# Mutations in an antibody Fv against an asparagus Myb-like protein

The target was a Myb-like domain-containing protein from *Asparagus officinalis*.

Target sequence: MVGSENRKRSSNQCKKRWESLLSDYKKITIWEASNSASAYGPYSSLKPGRRRKLHLPYSFDQQVFCSLDVVIKAQEARIASSATDID

Starting Fv, numbered sequentially along each of its heavy and light chains: VH: QVQLVQSGAEVRKPGASVKVSCKASGDPFIYSIFSWVRQAPGQGLEWMGGIITIFDMTNYAQAFQGRVTITANESTSTAYMELSSLRSEDTAIYYCARISVAVGSFAYWGAGTLVTVSS VL: DIQMTQSPSTLSASIGDRVTITCRASEGISNNLAWYQQKPGKAPKLLIYKASNLLSGAPSRFSGSGSGTDFTLTISSLQPDDFATYYCQQRYSSPWTFGGGTKLEIK

This is the structural model for those sequences.
């Protein structure tokens, strides 16, 4: 069995899936932060057909979203504070 | 670390157009909500419009509808604002600004671009 | 469009004073309000987000309050560095309008 090659291919597939998850997360957070959500409604209220037309992810697990959101927004808040402190 | 670097000062005659650039670095450009905000001498801040880069979606304040065009170029990480049919009242500093999604407000600002409209 | 009315337009106060600046929205915006400080020749600087959250690194003498239509920015003890113009901005509905500004002059 070629376990190291399978682990490398599986590791690359996991990395690509992770990057796709983060991309989808960011699309949803940008949608929610934009004036488009106020006009069309939040992501959760959009039907899959409308999500597709708007180039939004078809679906996103809510628990995964909340877990990512806590971590990513905490880091972004520290970065935003550092940018204003530079002046 | 997000930085916004704007193009240099511009002088134009009435009736001309001007295009101001805002080059972003730091976080991926595609996940940006940019706005253009102007400030005439001695006056307040005026939101002109913005762009959501991933969706290529723009929105403009009514006062600028028909005269302003906001675009973005992913490959150069640069947002643009073009204002046409310039009048002396358009003399102002033009800022680009980017939202921090975590705080939900414009945490990142360019230094501004002075546009002077004079005969 | 949501109009943002700031008052006063100019405020003169002494060092050590408690200063309050108000911002009123023409319709409910929940907590979707930010406060910016701008010093002459500089870009605006974010100070308060979501009505009441002080940006980390901003002086603790600054605070924000309010929800719905009526919002305040308070400086508990005015310092010389607080000479600036202050703007509110709503981000509830596009266009994301600013208030007219409050110029804070220190006596």

All structures and binding outcomes described here were predicted by a model, not measured.

## Light S94G

Light Ser94, in CDR-L3, hydrogen-bonded to and packed against target Asn35. Per the model, binding after S94G moved neither up nor down relative to the starting design, which was retained. Glycine made only marginal contact with Asn35, suggesting that the serine side chain contributed little.

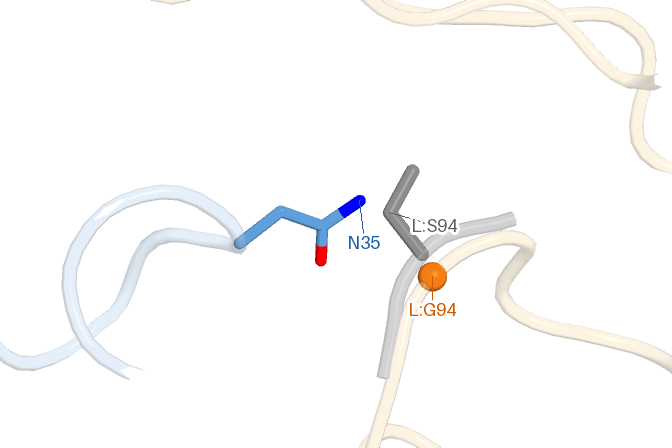
Light S94G beside target Asn35, with the old side chain in gray, the new one in orange and the target in blue. Each close-up shows one of several predicted models, with close polar atoms joined by dashes; the text counts only contacts that most of the models share.

## Heavy I52T

Heavy Ile52, in CDR-H2, packed against target Ser34. I52T likely made a better binder than the starting design and was carried forward. Threonine kept the Ser34 contact, while heavy Ile54, Met57 and Asn59 gained packing against target Ile30, Trp31 and Asn35, respectively. Heavy Tyr31 lost its hydrogen bond to target Ser23. A smaller, still neutral side chain may have let the loop settle closer to the target.

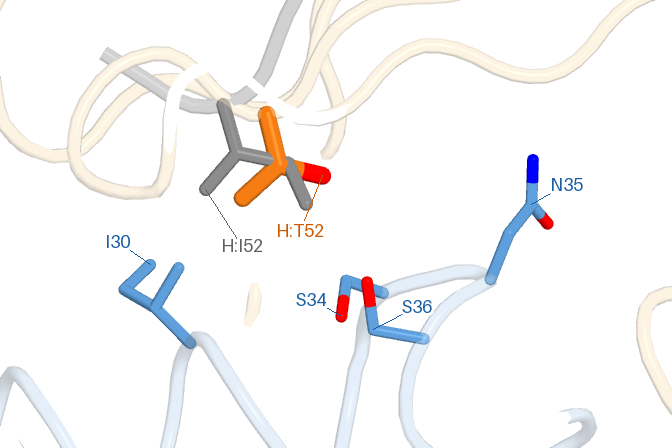
Heavy I52T with target Ile30, Ser34, Asn35 and Ser36.

## Heavy S100W

Heavy Ser100, in CDR-H3, only grazed target Glu76 and Ala80. Per the model, S100W probably left recognition of the target unchanged, and it was not adopted. Tryptophan hydrogen-bonded to Glu76 and packed against Glu76, Ile79 and Ala80, and light Ser94 formed a hydrogen bond to target Asn35. However, light Trp96 lost its own bond to Asn35, and packing was lost at target Ala77 and Thr84. These gains and losses may have cancelled out.

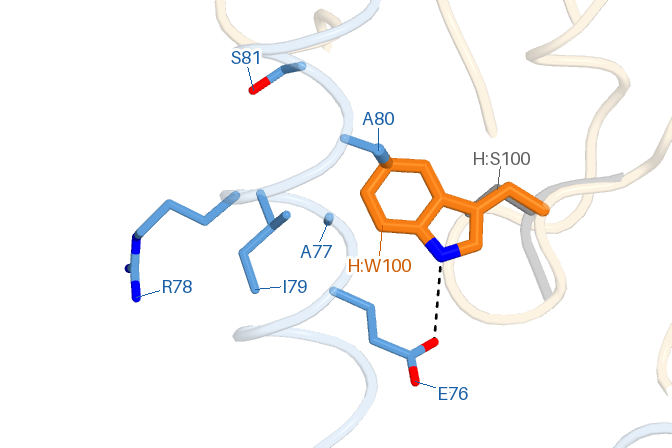
Heavy S100W with the target segment from Glu76 to Ser81.

## Light S94A

In the best design so far, light Ser94 packed against target Asn35. The S94A mutant was expected to bind about as avidly as that design, so serine stayed. Alanine preserved the packing. Together with the glycine result, this suggested that the hydroxyl was dispensable.

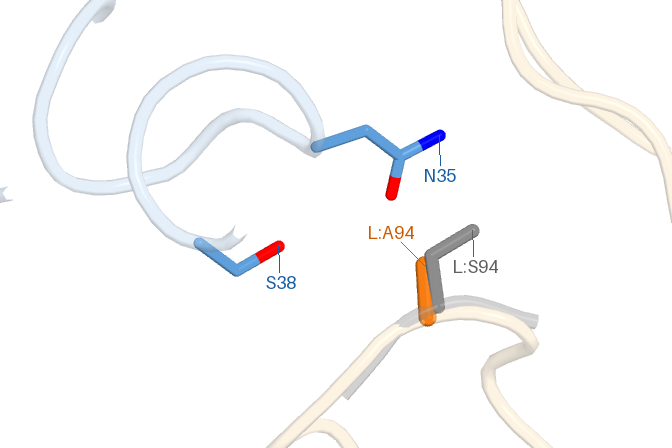
Light S94A with target Asn35 and Ser38.

## Heavy V103F

Heavy Val103, in CDR-H3, packed against target Ala77. Predicted binding moved upward after V103F, and the mutation joined I52T in the best design so far. Phenylalanine covered both Ala77 and Ala80. Heavy Ser100 and the backbone of heavy Val101 gained hydrogen bonds to target Glu76, and heavy Tyr31 regained its bond to target Ser23, although heavy Ile54 left target Ile30. The small alanine side chains probably offered a flat, nonpolar patch of helix on which the ring could rest and steady the loop.

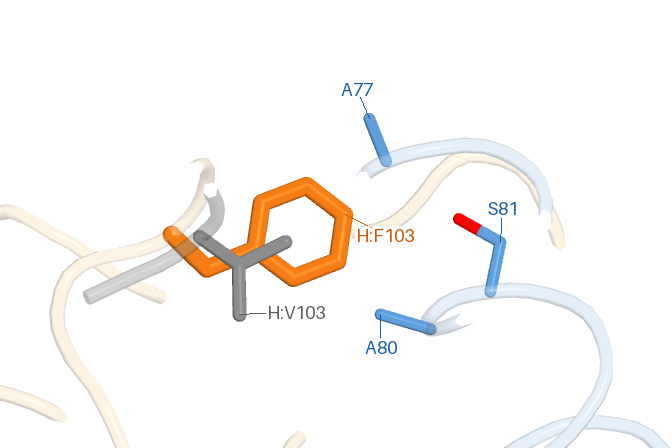
Heavy V103F with target Ala77, Ala80 and Ser81.

## Heavy F55L

Heavy Phe55, in CDR-H2, packed against target Ile30, Trp31 and Leu56. F55L likely gave a poorer binder than the best design so far and was discarded. Leucine retained only the Trp31 contact. Although also hydrophobic, it apparently lacked the reach and breadth to span this nonpolar cluster.

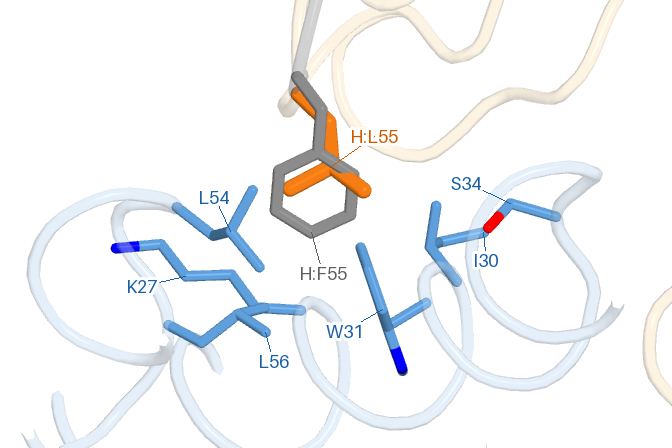
Heavy F55L with nearby target residues, including Ile30, Trp31 and Leu56.

## Heavy I33R

Heavy Ile33, in CDR-H1, lay against target Ile30, Ala33 and Ser34. Per the model, I33R probably impaired recognition severely, and isoleucine was kept. The mutant could not be placed reliably on the target, so its contacts could not be interpreted. A long, charged side chain was plausibly a poor fit for this close, largely nonpolar site.

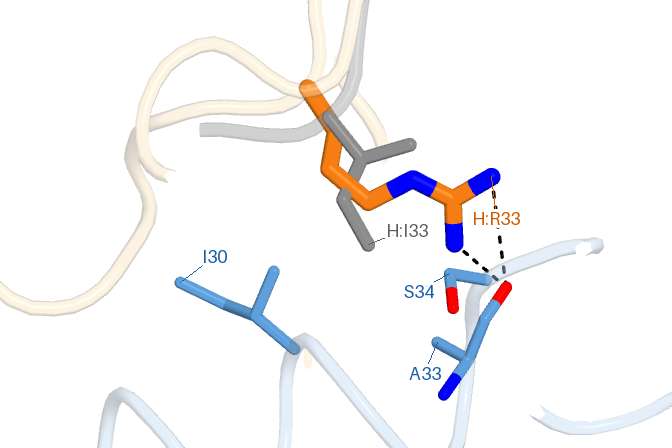
Heavy I33R with target Ile30, Ala33 and Ser34.

## Heavy A102W

Heavy Ala102, in CDR-H3, packed against target Lys73, Glu76 and Ala77, and its backbone hydrogen-bonded to Glu76. The A102W mutant was expected to bind far less avidly than the best design so far and was dropped. Tryptophan touched the same residues, but the hydrogen bonds to Glu76 from heavy positions 100, 101 and 102 disappeared, as did the packing of heavy Tyr108 on target Ile79. The bulky indole probably displaced the loop from its bonding position.

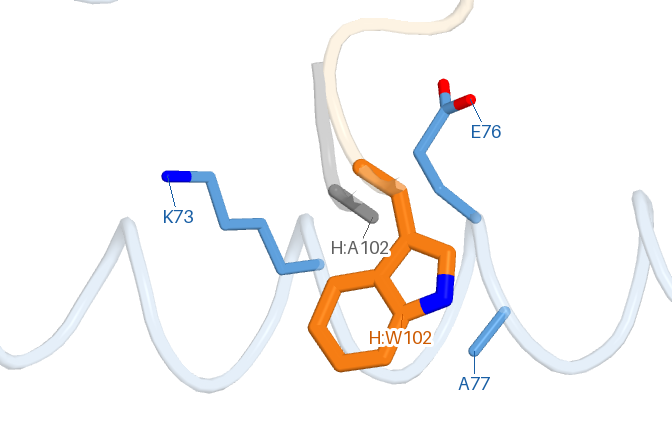
Heavy A102W with target Lys73, Glu76 and Ala77.

## Heavy F103T

Heavy Phe103 rested on target Ala77 and Ala80. Modelled binding fell sharply after F103T, and phenylalanine was retained. Threonine scarcely reached Ala80 and no longer packed on Ala77. The hydrogen bonds that had appeared with V103F, to target Glu76 and Ser23, were also lost. A short, polar side chain seemed unable to cover the alanine patch or support the neighbouring contacts.

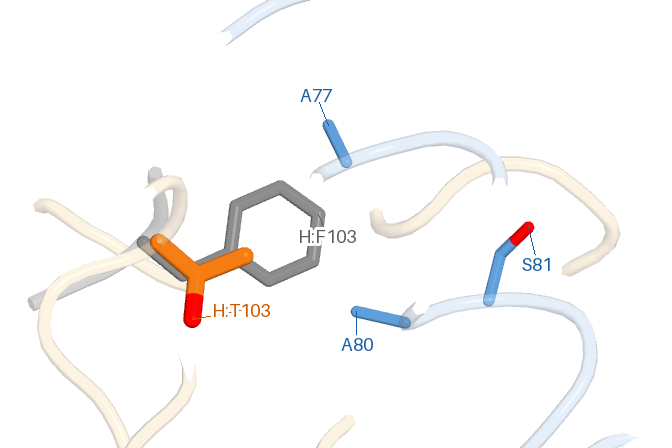
Heavy F103T with target Ala77, Ala80 and Ser81.

## Heavy F103P

F103P replaced the same ring over target Ala77 and Ala80 with proline. The result was likely a much poorer binder than the best design so far and was not kept. Proline only brushed Ala80. Light Leu55 and Ser56 gained contacts with target Ser81, but heavy Ser100, Val101 and Tyr108 lost their hydrogen bonds to target Glu76. Proline may have distorted the loop, although the valine and threonine results suggested that losing the broad nonpolar surface was itself costly.

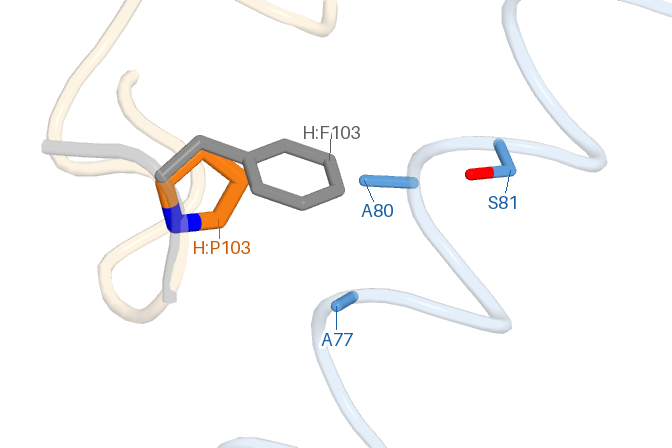
Heavy F103P with target Ala77, Ala80 and Ser81.

## Heavy Y31S

Heavy Tyr31, in CDR-H1, hydrogen-bonded to target Ser23 and packed against Lys26 and Ile30. Per the model, Y31S probably weakened recognition, so tyrosine stayed. Serine made no consistent target contact, and heavy Tyr108 lost its hydrogen bond to the backbone of target Ala80. Serine preserved a hydroxyl but was apparently too short to bring it to the helix or to replace the ring's packing.

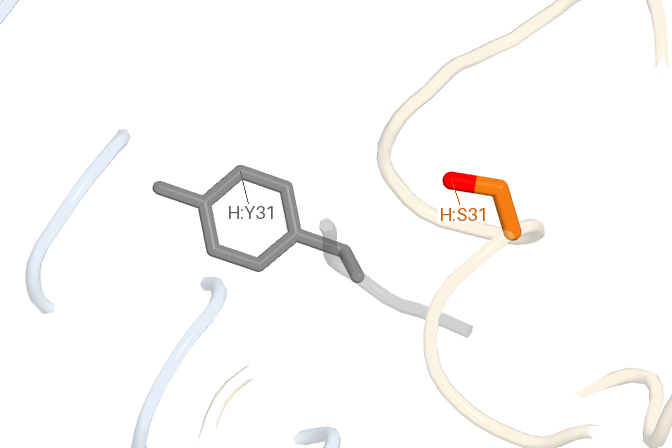
Heavy Y31S, with the previous binder superimposed on the new pose and no target residue close enough to be drawn.

## Heavy N59V

Heavy Asn59, in CDR-H2, packed against target Asn35. The N59V mutant was expected to bind less avidly than the best design so far and was set aside. Valine still packed on Asn35, yet heavy Tyr31 lost its hydrogen bond to target Ser23, and heavy Ser100 and Val101 lost theirs to target Glu76. The local contact did not explain these losses in other loops.

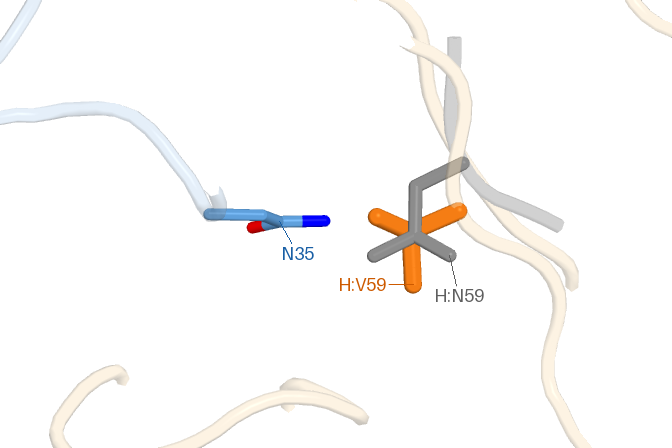
Heavy N59V with target Asn35.

## Heavy T52D

Heavy Thr52 packed against target Ser34. After T52D, predicted binding dropped far below that of the best design so far, and threonine was kept. Aspartate still touched Ser34, and heavy Ile54 regained target Ile30. However, packing was lost between heavy Tyr31 and target Ile30, heavy Met57 and target Trp31, and heavy Val101 and target Thr29. Since both isoleucine and threonine were accommodated, the cost probably came from partly burying a charge or from losing the branched shape they share.

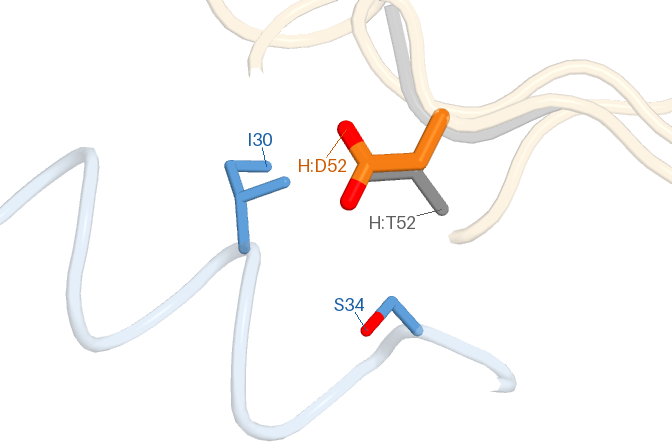
Heavy T52D with target Ile30 and Ser34.

## Heavy V101Q

Heavy Val101, in CDR-H3, packed against target Thr29 and Glu76, and its backbone hydrogen-bonded to Glu76. V101Q likely produced a far poorer binder and was not adopted. Glutamine gave up these contacts and packed against target Ile30 instead. Heavy Ser100 and Tyr108 also lost their hydrogen bonds to Glu76, and Tyr108 left target Ile79. The compact valine apparently bridged two helical segments of the target in a way that the longer, polar glutamine could not.

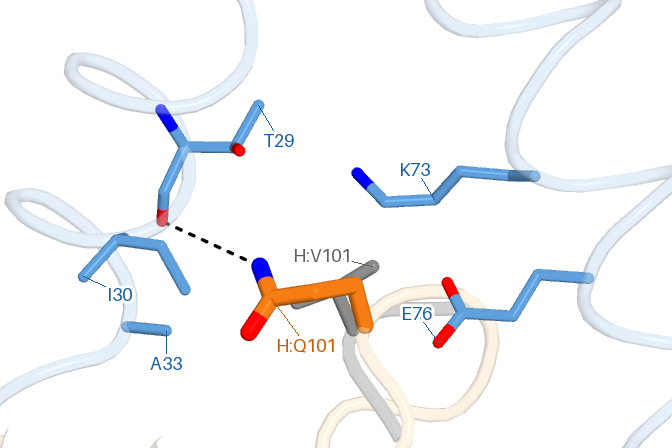
Heavy V101Q with target Thr29, Ile30, Ala33, Lys73 and Glu76.

## Light R91F

Light Arg91, in CDR-L3, hydrogen-bonded to the backbone of target Ala33. Per the model, R91F probably left recognition intact without improving it, so arginine remained. Phenylalanine had no persistent target contact. Heavy Tyr31 lost its contacts with target Ser23, Lys26 and Ile30, while heavy Phe29 picked up Lys26 and heavy Ile54 picked up Ile30. This rearrangement may have compensated, and the arginine hydrogen bond did not appear essential.

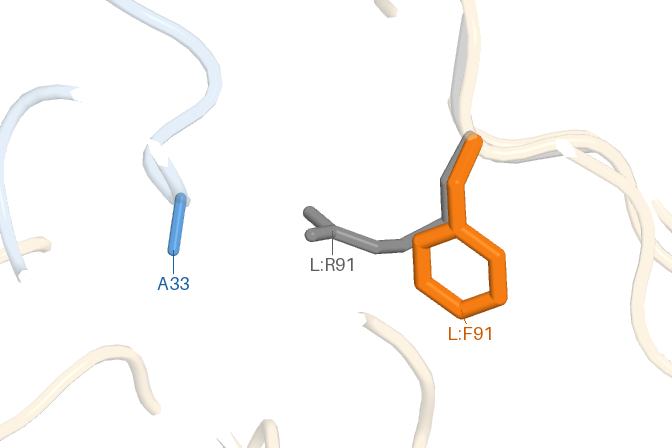
Light R91F with target Ala33.

## Heavy Y108L

Heavy Tyr108, in CDR-H3, packed against target Ile79, Ala80 and Ala83 and hydrogen-bonded to Glu76 and the Ala80 backbone. The Y108L mutant was expected to bind much less avidly than the best design so far and was discarded. Leucine made only faint contact with Ala83, and light Lys45, a framework residue, lost its hydrogen bond to the backbone of target Thr84. Leucine lacked both the ring and the hydroxyl, and this mutation could not separate their contributions.

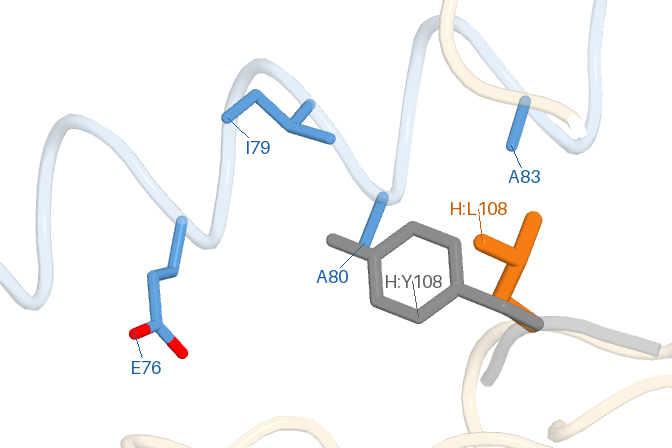
Heavy Y108L with target Glu76, Ile79, Ala80 and Ala83.

## Heavy S100G

In the best design so far, heavy Ser100 hydrogen-bonded to target Glu76. Per the model, binding moved downward after S100G, and serine was retained. Glycine hardly contacted Glu76, heavy Ala102 left target Ala77, and heavy Tyr108 lost its packing on target Ile79 and its bond to the Ala80 backbone. Because tryptophan had also bonded to Glu76 and been tolerated in an earlier background, a side-chain donor may have mattered more than size. Glycine may also have loosened the loop.

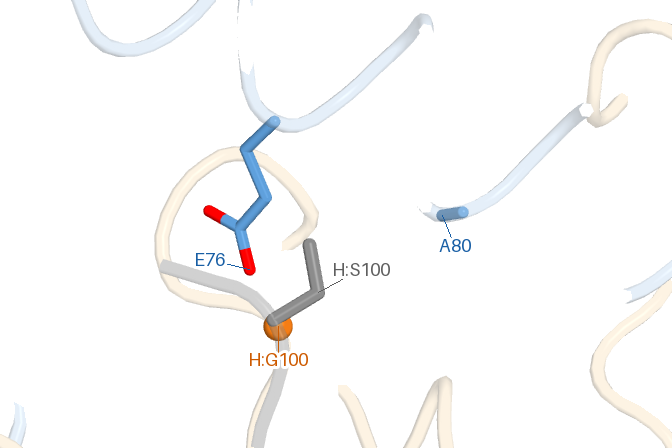
Heavy S100G with target Glu76 and Ala80.

## Final design

The best design overall carried heavy I52T and V103F. It was predicted to bind far better than the starting Fv, with moderate confidence in the modelled interface.

Final sequence: VH: QVQLVQSGAEVRKPGASVKVSCKASGDPFIYSIFSWVRQAPGQGLEWMGGITTIFDMTNYAQAFQGRVTITANESTSTAYMELSSLRSEDTAIYYCARISVAFGSFAYWGAGTLVTVSS VL: DIQMTQSPSTLSASIGDRVTITCRASEGISNNLAWYQQKPGKAPKLLIYKASNLLSGAPSRFSGSGSGTDFTLTISSLQPDDFATYYCQQRYSSPWTFGGGTKLEIK

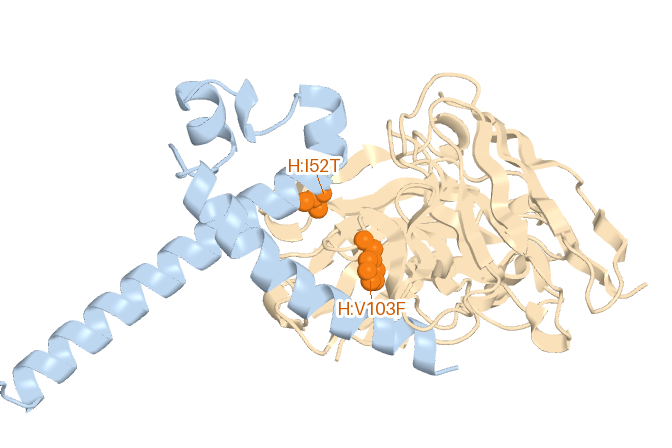
The final complex, with the target in pale blue, the binder in pale orange and the side chains that differ from the start as orange spheres.

## What the predictions favored

The heavy chain carried most of the modelled interface, across two target regions. On the helix from Lys73 to Thr84, the predictions favored hydrogen-bond donors around target Glu76, supplied by heavy Ser100, Tyr108 and the backbone of Val101 and Ala102. This arrangement fared best with a compact nonpolar residue at heavy 101 and a small one at 102. Aromatic rings suited the adjoining nonpolar surface, with heavy Phe103 over target Ala77 and Ala80, and heavy Tyr108 along target Ile79, Ala80 and Ala83.

From target Ser23 to Ser36, the predictions favored tyrosine at heavy 31, nonpolar isoleucine at 33, small neutral threonine at 52 and phenylalanine at 55, which also reached target Leu56. Asparagine was preferred to valine at heavy 59, for unclear reasons. Light positions 91 and 94 tolerated the mutations tested, without predicted gain.

The changes to avoid were charge at heavy 33 or 52, bulk at 102, a long polar side chain at 101, glycine at 100, and replacement of the aromatic residues at 31, 55, 103 or 108 with smaller ones.